# Design review: a nanobody against a Hyphomicrobiales DUF6129 domain-containing protein

Target sequence: MTVNSNDLAEIGKELTAAGVDGALFATLRGRFPHLSWTRCDASDVVEEPFQTIGGFDLHLIDTRDHCVHIVSDPEHATGIILATRSATA

Starting nanobody (VHH): EVQLVESGGGLVQPGRSLTLSCAASGFDVDYRSMGWYRQAPGKQRELVAAIAYDNDYQADSVKGRFTISRDNAKNSIYLQMNSLRPEDTALYYCARILFRRNGGGTFVWGQGTQVTVSS

Predicted complex (target, then binder):
Amino acid sequence: MTVNSNDLAEIGKELTAAGVDGALFATLRGRFPHLSWTRCDASDVVEEPFQTIGGFDLHLIDTRDHCVHIVSDPEHATGIILATRSATA
Amino acid sequence: EVQLVESGGGLVQPGRSLTLSCAASGFDVDYRSMGWYRQAPGKQRELVAAIAYDNDYQADSVKGRFTISRDNAKNSIYLQMNSLRPEDTALYYCARILFRRNGGGTFVWGQGTQVTVSS
Repeated sequence: MTVNSNDLAEIGKELTAAGVDGALFATLRGRFPHLSWTRCDASDVVEEPFQTIGGFDLHLIDTRDHCVHIVSDPEHATGIILATRSATA
Repeated sequence: EVQLVESGGGLVQPGRSLTLSCAASGFDVDYRSMGWYRQAPGKQRELVAAIAYDNDYQADSVKGRFTISRDNAKNSIYLQMNSLRPEDTALYYCARILFRRNGGGTFVWGQGTQVTVSS
């Protein structure tokens, strides 16, 4: 199951509306259980983000081989990294 | 000049404990993805524990026995290894974990610290 444009739009709304809330990641995982979700700091990802919304970088990933691969194309993405931009230097 | 230096390995009897240390320089360990890997002779290097933004991970083979932690003041991470078994014998590496197009990986490896569990 890959990421589609409706998923991206809904995720964007959640990230824009979110306060500083520890439950945001759990909410996204629960609403989009068909996607793989990974959380990290933005400095842990060496690729440019797919999209930056609020305090988060959003990266598309393919985890079909049980490893996390950053991808650029939603048609190849099975999940998302939600990366917090808490210590950008 | 990013460096990771592992220490604390040694020869211990089964059932005993060891604490491994990893001192980082060139970057701050705070909230960054860090891991401990190990490689036994003839085997592939495997992740045994990781600590990320607000959670940690333990491989099934060490679950309940190994605990990763970090000390931001000393810019270090640790691996507390309890109830050691002969199959835990390996060279243990500290690593910074980075995500990239070519799959999840590591930024820097140290030279490793040897842990040998034997009578």

Numbering is sequential along each chain and follows no antibody scheme. The target site includes strand residues R39 to D41, helical S43 and D44, and the loop segments V45 to E47 and V68 to I70. The nanobody's CDR1 faces D41 and D44, CDR2 meets R39, and CDR3 reaches from the helix across both loops. All structures and outcomes here come from computation rather than experiment.

## The D41–D44 patch and its neighbours

S33I, in CDR1, ranks far worse than the starting design, which remains the incumbent. Serine hydrogen bonds to target D44 through both backbone and side chain, whereas the variant cannot be placed reliably. A branched, nonpolar side chain may sit poorly beside that carboxylate.

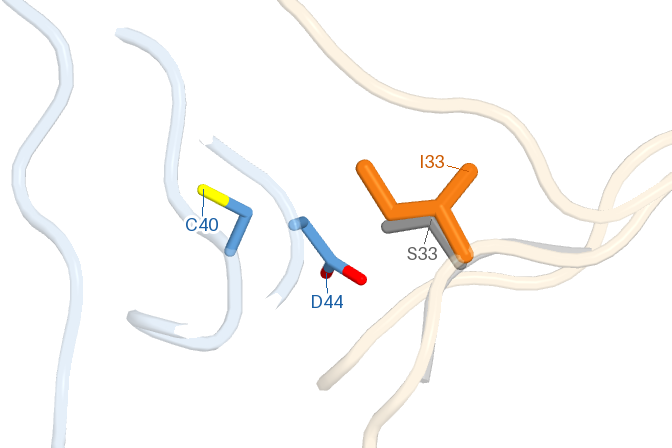
S33I is shown near target C40 and D44, with the old side chain gray, the new one orange and target residues blue. In every panel, a dashed line is a polar contact in that particular model; a bond that most other predictions lack is treated as absent in the text.

Y53L in CDR2 with F99K in CDR3 underperforms badly in silico. In the incumbent, Y53 lies against target R39, C40 and T84, and F99 fills a largely hydrophobic patch including V45, V68, I70 and I81. The variant has no dependable pose. Burying a lysine could be costly, but the two effects are not separated.

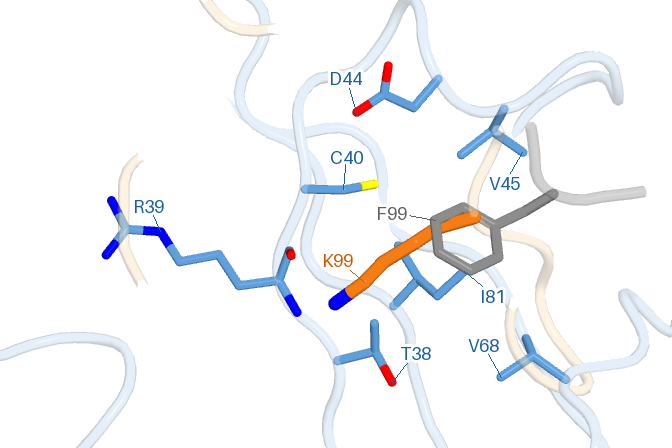
F99K is overlaid on the earlier pose, among target C40, V45, V68 and I81.

Y31R in CDR1 with L98Y in CDR3 raises predicted affinity, and both mutations are carried forward. Position 31 trades packing against target D41 for a salt bridge, and binder R32 gains one to D41 too. Y98 covers target D44 and V46 as leucine did. Better charge pairing is plausible, though neither mutation can be credited alone.

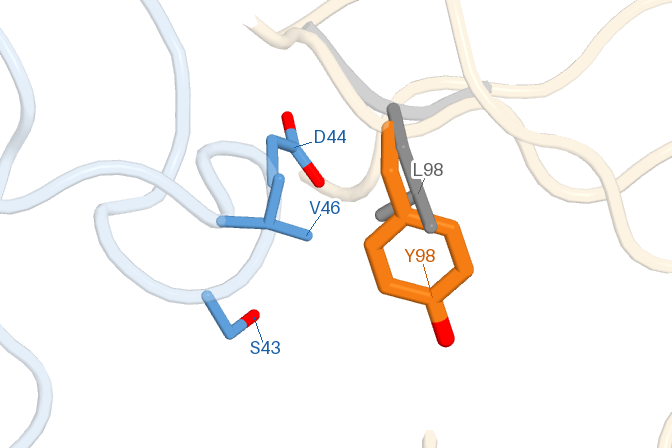
L98Y is shown beside target S43, D44 and V46.

A52D, in CDR2, leaves the ranking about the same and is not kept. Alanine only grazes target R39, and aspartate makes no lasting contact despite its complementary charge. Binder Y53 loses touch with target T84 at no evident cost.

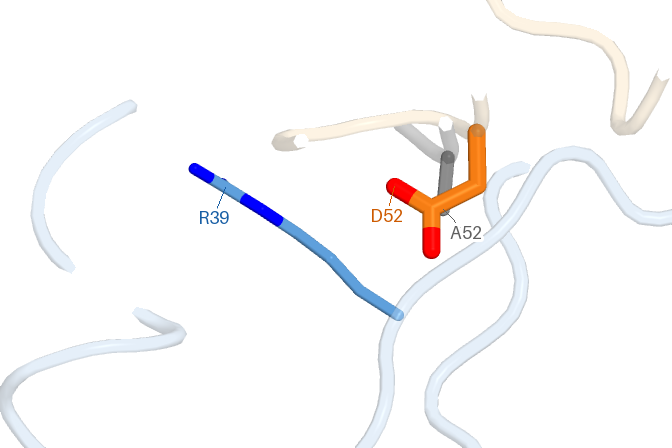
A52D is shown with target R39.

## The CDR3 centre and the CDR1 flank

With R100L in CDR3, predicted affinity falls, so the incumbent stands. Both residues form a main-chain hydrogen bond with target I70, and leucine adds packing against V46. That contact evidently brings no net benefit, perhaps because bulk near V46 fits the loop poorly.

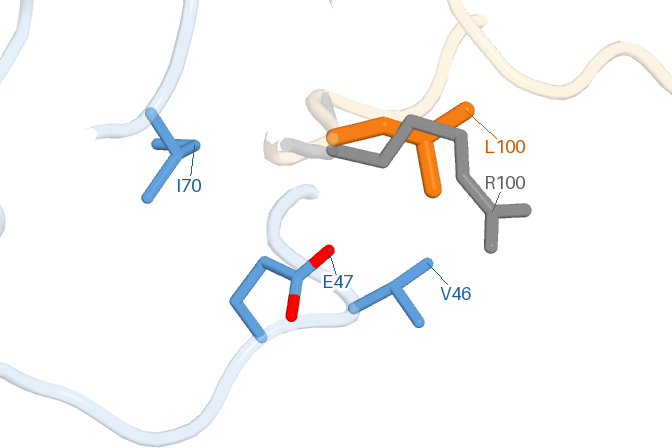
R100L is shown among target V46, E47 and I70.

F99S ranks far below the incumbent. Phenylalanine covers the hydrophobic patch while its backbone pairs with target D44 and V46; with serine, the modelled complex becomes unreliable. A small polar side chain probably leaves the patch unfilled.

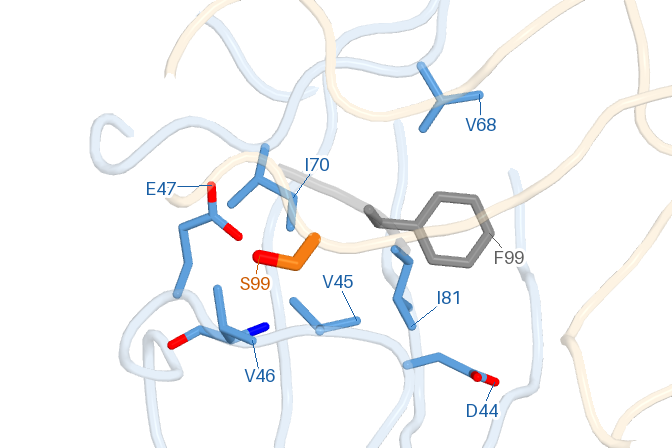
F99S is shown with target D44 to E47, V68, I70 and I81.

R32Y, in CDR1, is expected to hurt greatly. Arginine supplies a salt bridge to target D41 and a hydrogen bond to S43, and no convincing pose emerges with tyrosine. Losing the positive charge beside D41 is a likely cause.

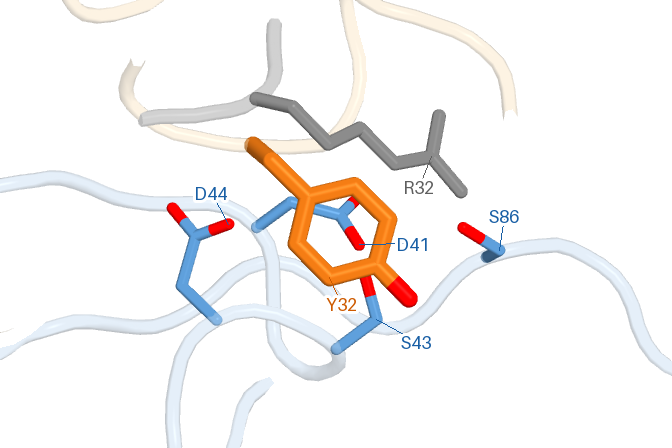
R32Y is overlaid on the earlier pose, near target D41, S43, D44 and S86.

F99L ranks about level with the incumbent, which keeps F99. Leucine preserves the backbone bonds to target D44 and V46 but not the ring's packing. Binder R100 and R101 lose contacts with target I70, while R96 gains packing on D44. The contacts do not readily explain the tie, though staying hydrophobic may be enough.

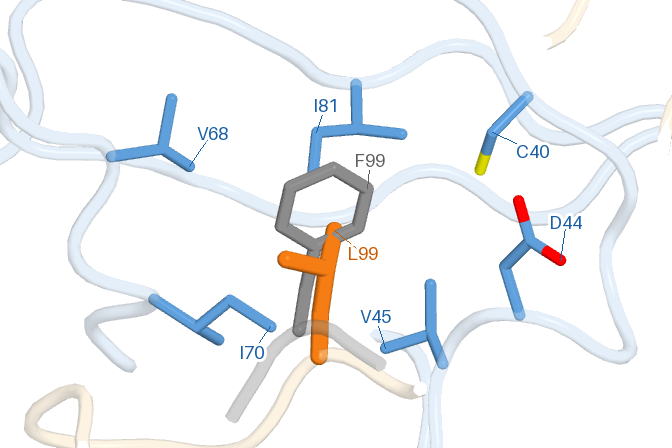
F99L is shown among target C40, D44, V45, V68, I70 and I81.

S33H outperforms the incumbent in silico and replaces it. Histidine keeps the backbone bond to target D44 and gives up serine's side-chain bond, which therefore seems dispensable. Binder Y53 gains packing on target D41, so the larger polar residue may help by shifting its neighbours.

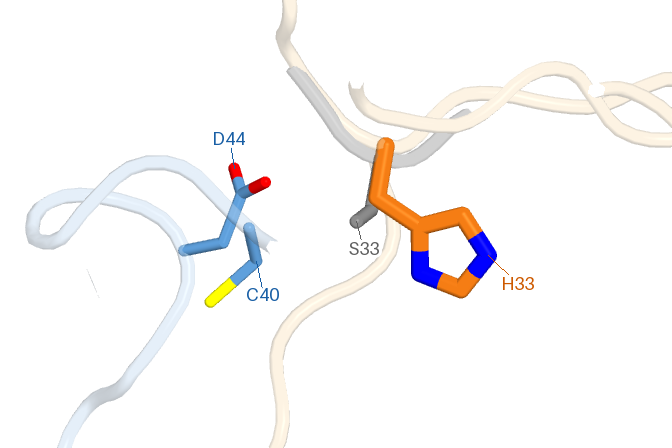
S33H is shown near target C40 and D44.

## The CDR3 arginines

R101N leaves predicted affinity essentially unchanged and is not adopted. The salt bridge to target E47 becomes a hydrogen bond, and a bond to S72 disappears. The backbone bond to E47 and packing on E47 and I70 persist, suggesting that the charge is optional.

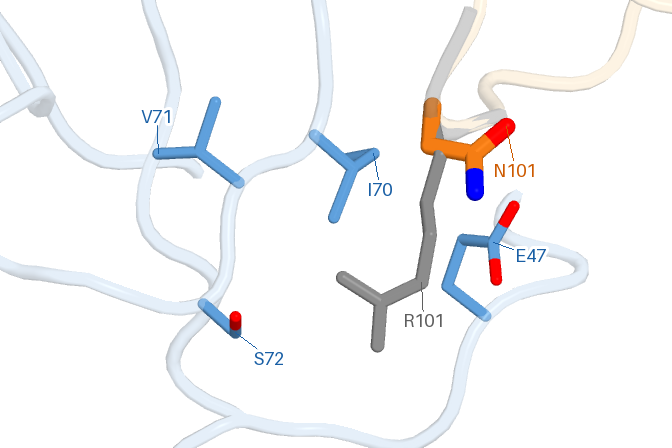
R101N is shown with target E47, I70, V71 and S72.

For R96H, predicted affinity is much lower. Arginine forms a salt bridge with target D44 and hydrogen bonds to the backbone and side chain of S43; histidine manages only a hydrogen bond to D44. Binder R32 and Y53 also lose packing on D41, and F99 on D44, although F107 gains some on V46. Arginine's reach and charge appear to hold this region together.

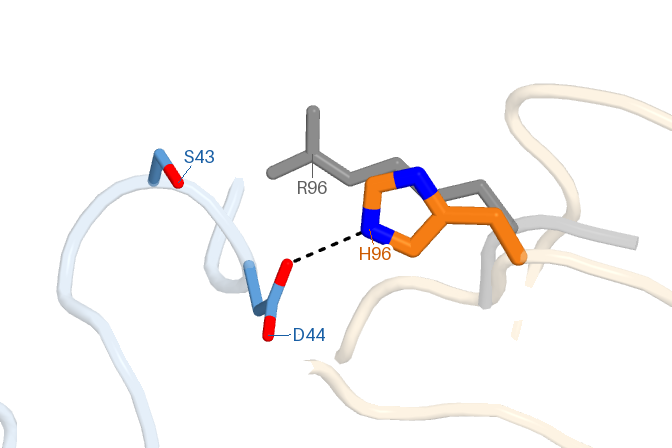
R96H is shown beside target S43 and D44.

R100S ranks better and gives the new incumbent. The position's only steady contact, the main-chain bond to target I70, is unchanged. On either side, binder F99 gains packing on target T38 and R101 gains a backbone bond to H69. A small side chain may let the loop settle more closely.

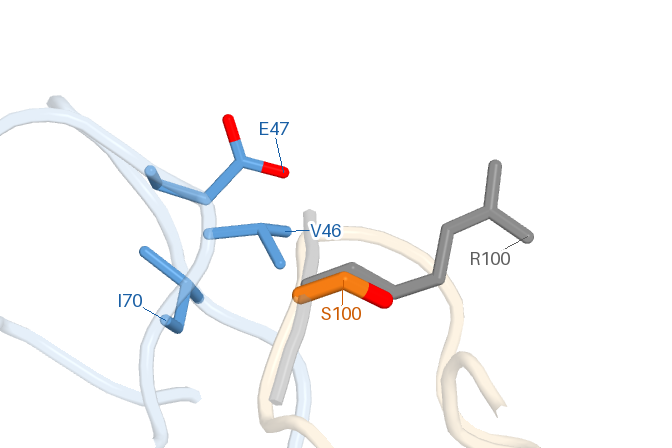
R100S is shown among target V46, E47 and I70.

## The helix, the R39 strand and the H69 edge

H33K makes no appreciable difference to the ranking, and histidine stays. Lysine retains the backbone bond to target D44 without forming a salt bridge, while binder R96 and R101 gain packing on D44 and I70 respectively. The position seems to accept quite different polar side chains.

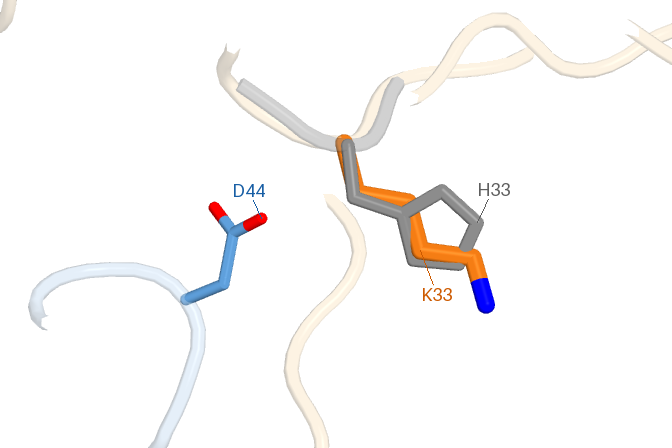
H33K is shown beside target D44.

Y53Q together with S100H lowers predicted affinity sharply. Tyrosine rests on target R39, C40 and D41, whereas glutamine only brushes C40, D41 and T84. H100 keeps the bond to I70 and leans on V46, as leucine did, and binder F99 loses contact with T38. Lost aromatic packing, added bulk at 100, or both could be responsible.

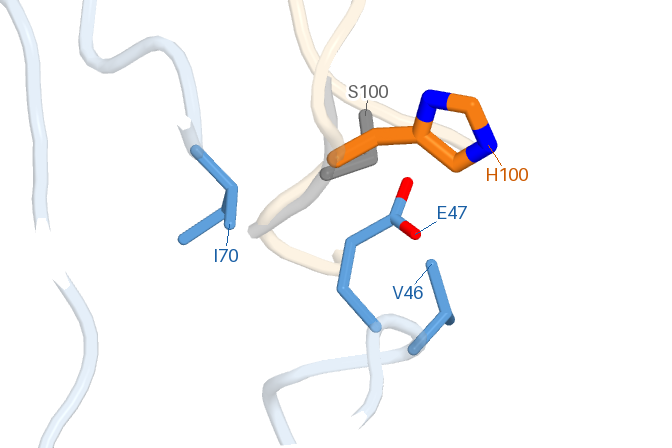
S100H is shown among target V46, E47 and I70.

Y53D underperforms the incumbent in silico. Aspartate exchanges the ring's packing for a salt bridge to target R39, and binder R31 picks up a salt bridge to D41 and a hydrogen bond to T84. These polar gains apparently do not replace a broad ring lying across the strand.

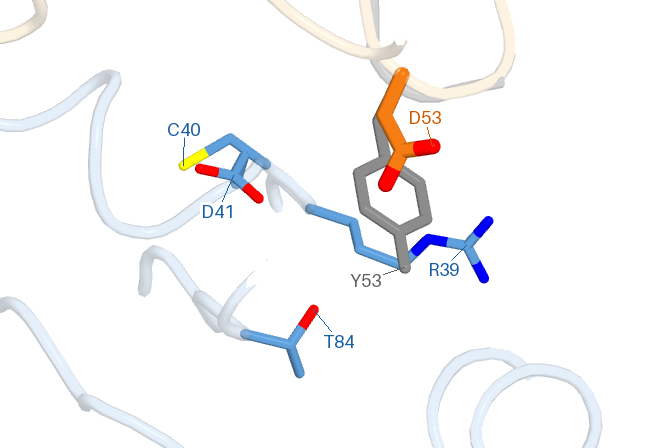
Y53D is shown with target R39, C40, D41 and T84.

N102Q, in CDR3, ranks about the same and is not carried forward. Both amides merely skim target V68 and H69, so the extra methylene seems to find nothing useful.

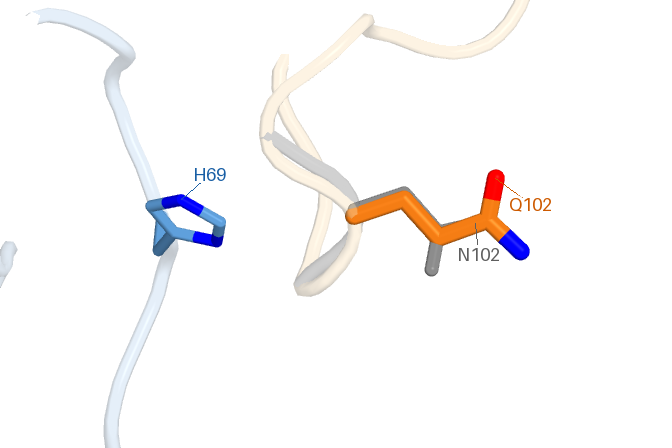
N102Q is shown near target H69.

## The whole interface

The best design carries Y31R, S33H, L98Y and R100S. It ranks far better than the start, and its interface is predicted with confidence.

Final sequence: EVQLVESGGGLVQPGRSLTLSCAASGFDVDRRHMGWYRQAPGKQRELVAAIAYDNDYQADSVKGRFTISRDNAKNSIYLQMNSLRPEDTALYYCARIYFSRNGGGTFVWGQGTQVTVSS

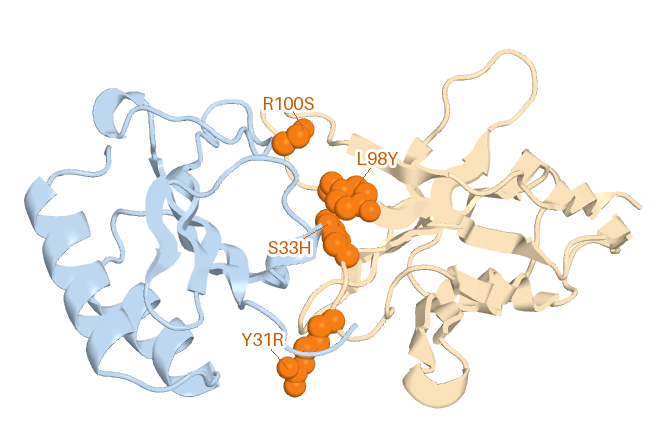
The final complex is shown with the target pale blue, the binder pale orange and side chains that differ from the start as orange spheres.

The predictions favor arginines at binder positions 32 and 96, paired with target D41 and D44 and both bonded to S43. They also favor a sizeable hydrophobic residue at 99, phenylalanine or leucine, facing the patch around V45, V68, I70 and I81. Tyrosine is preferred at 53 across the R39 to D41 strand, next to a salt bridge from binder D54 that no variant tests. R31 and Y98 are supported only as a pair, and R31 has no steady contact in the final model.

Where the binder's backbone makes the contact, the predictions prefer histidine or lysine at 33 and a small serine at 100. Positions 52, 101 and 102 tolerate the polar substitutions tried. The changes to avoid are isoleucine at 33, a polar residue at 99, leucine at 100, loss of the ring at 53, and loss of the arginine at 32 or 96.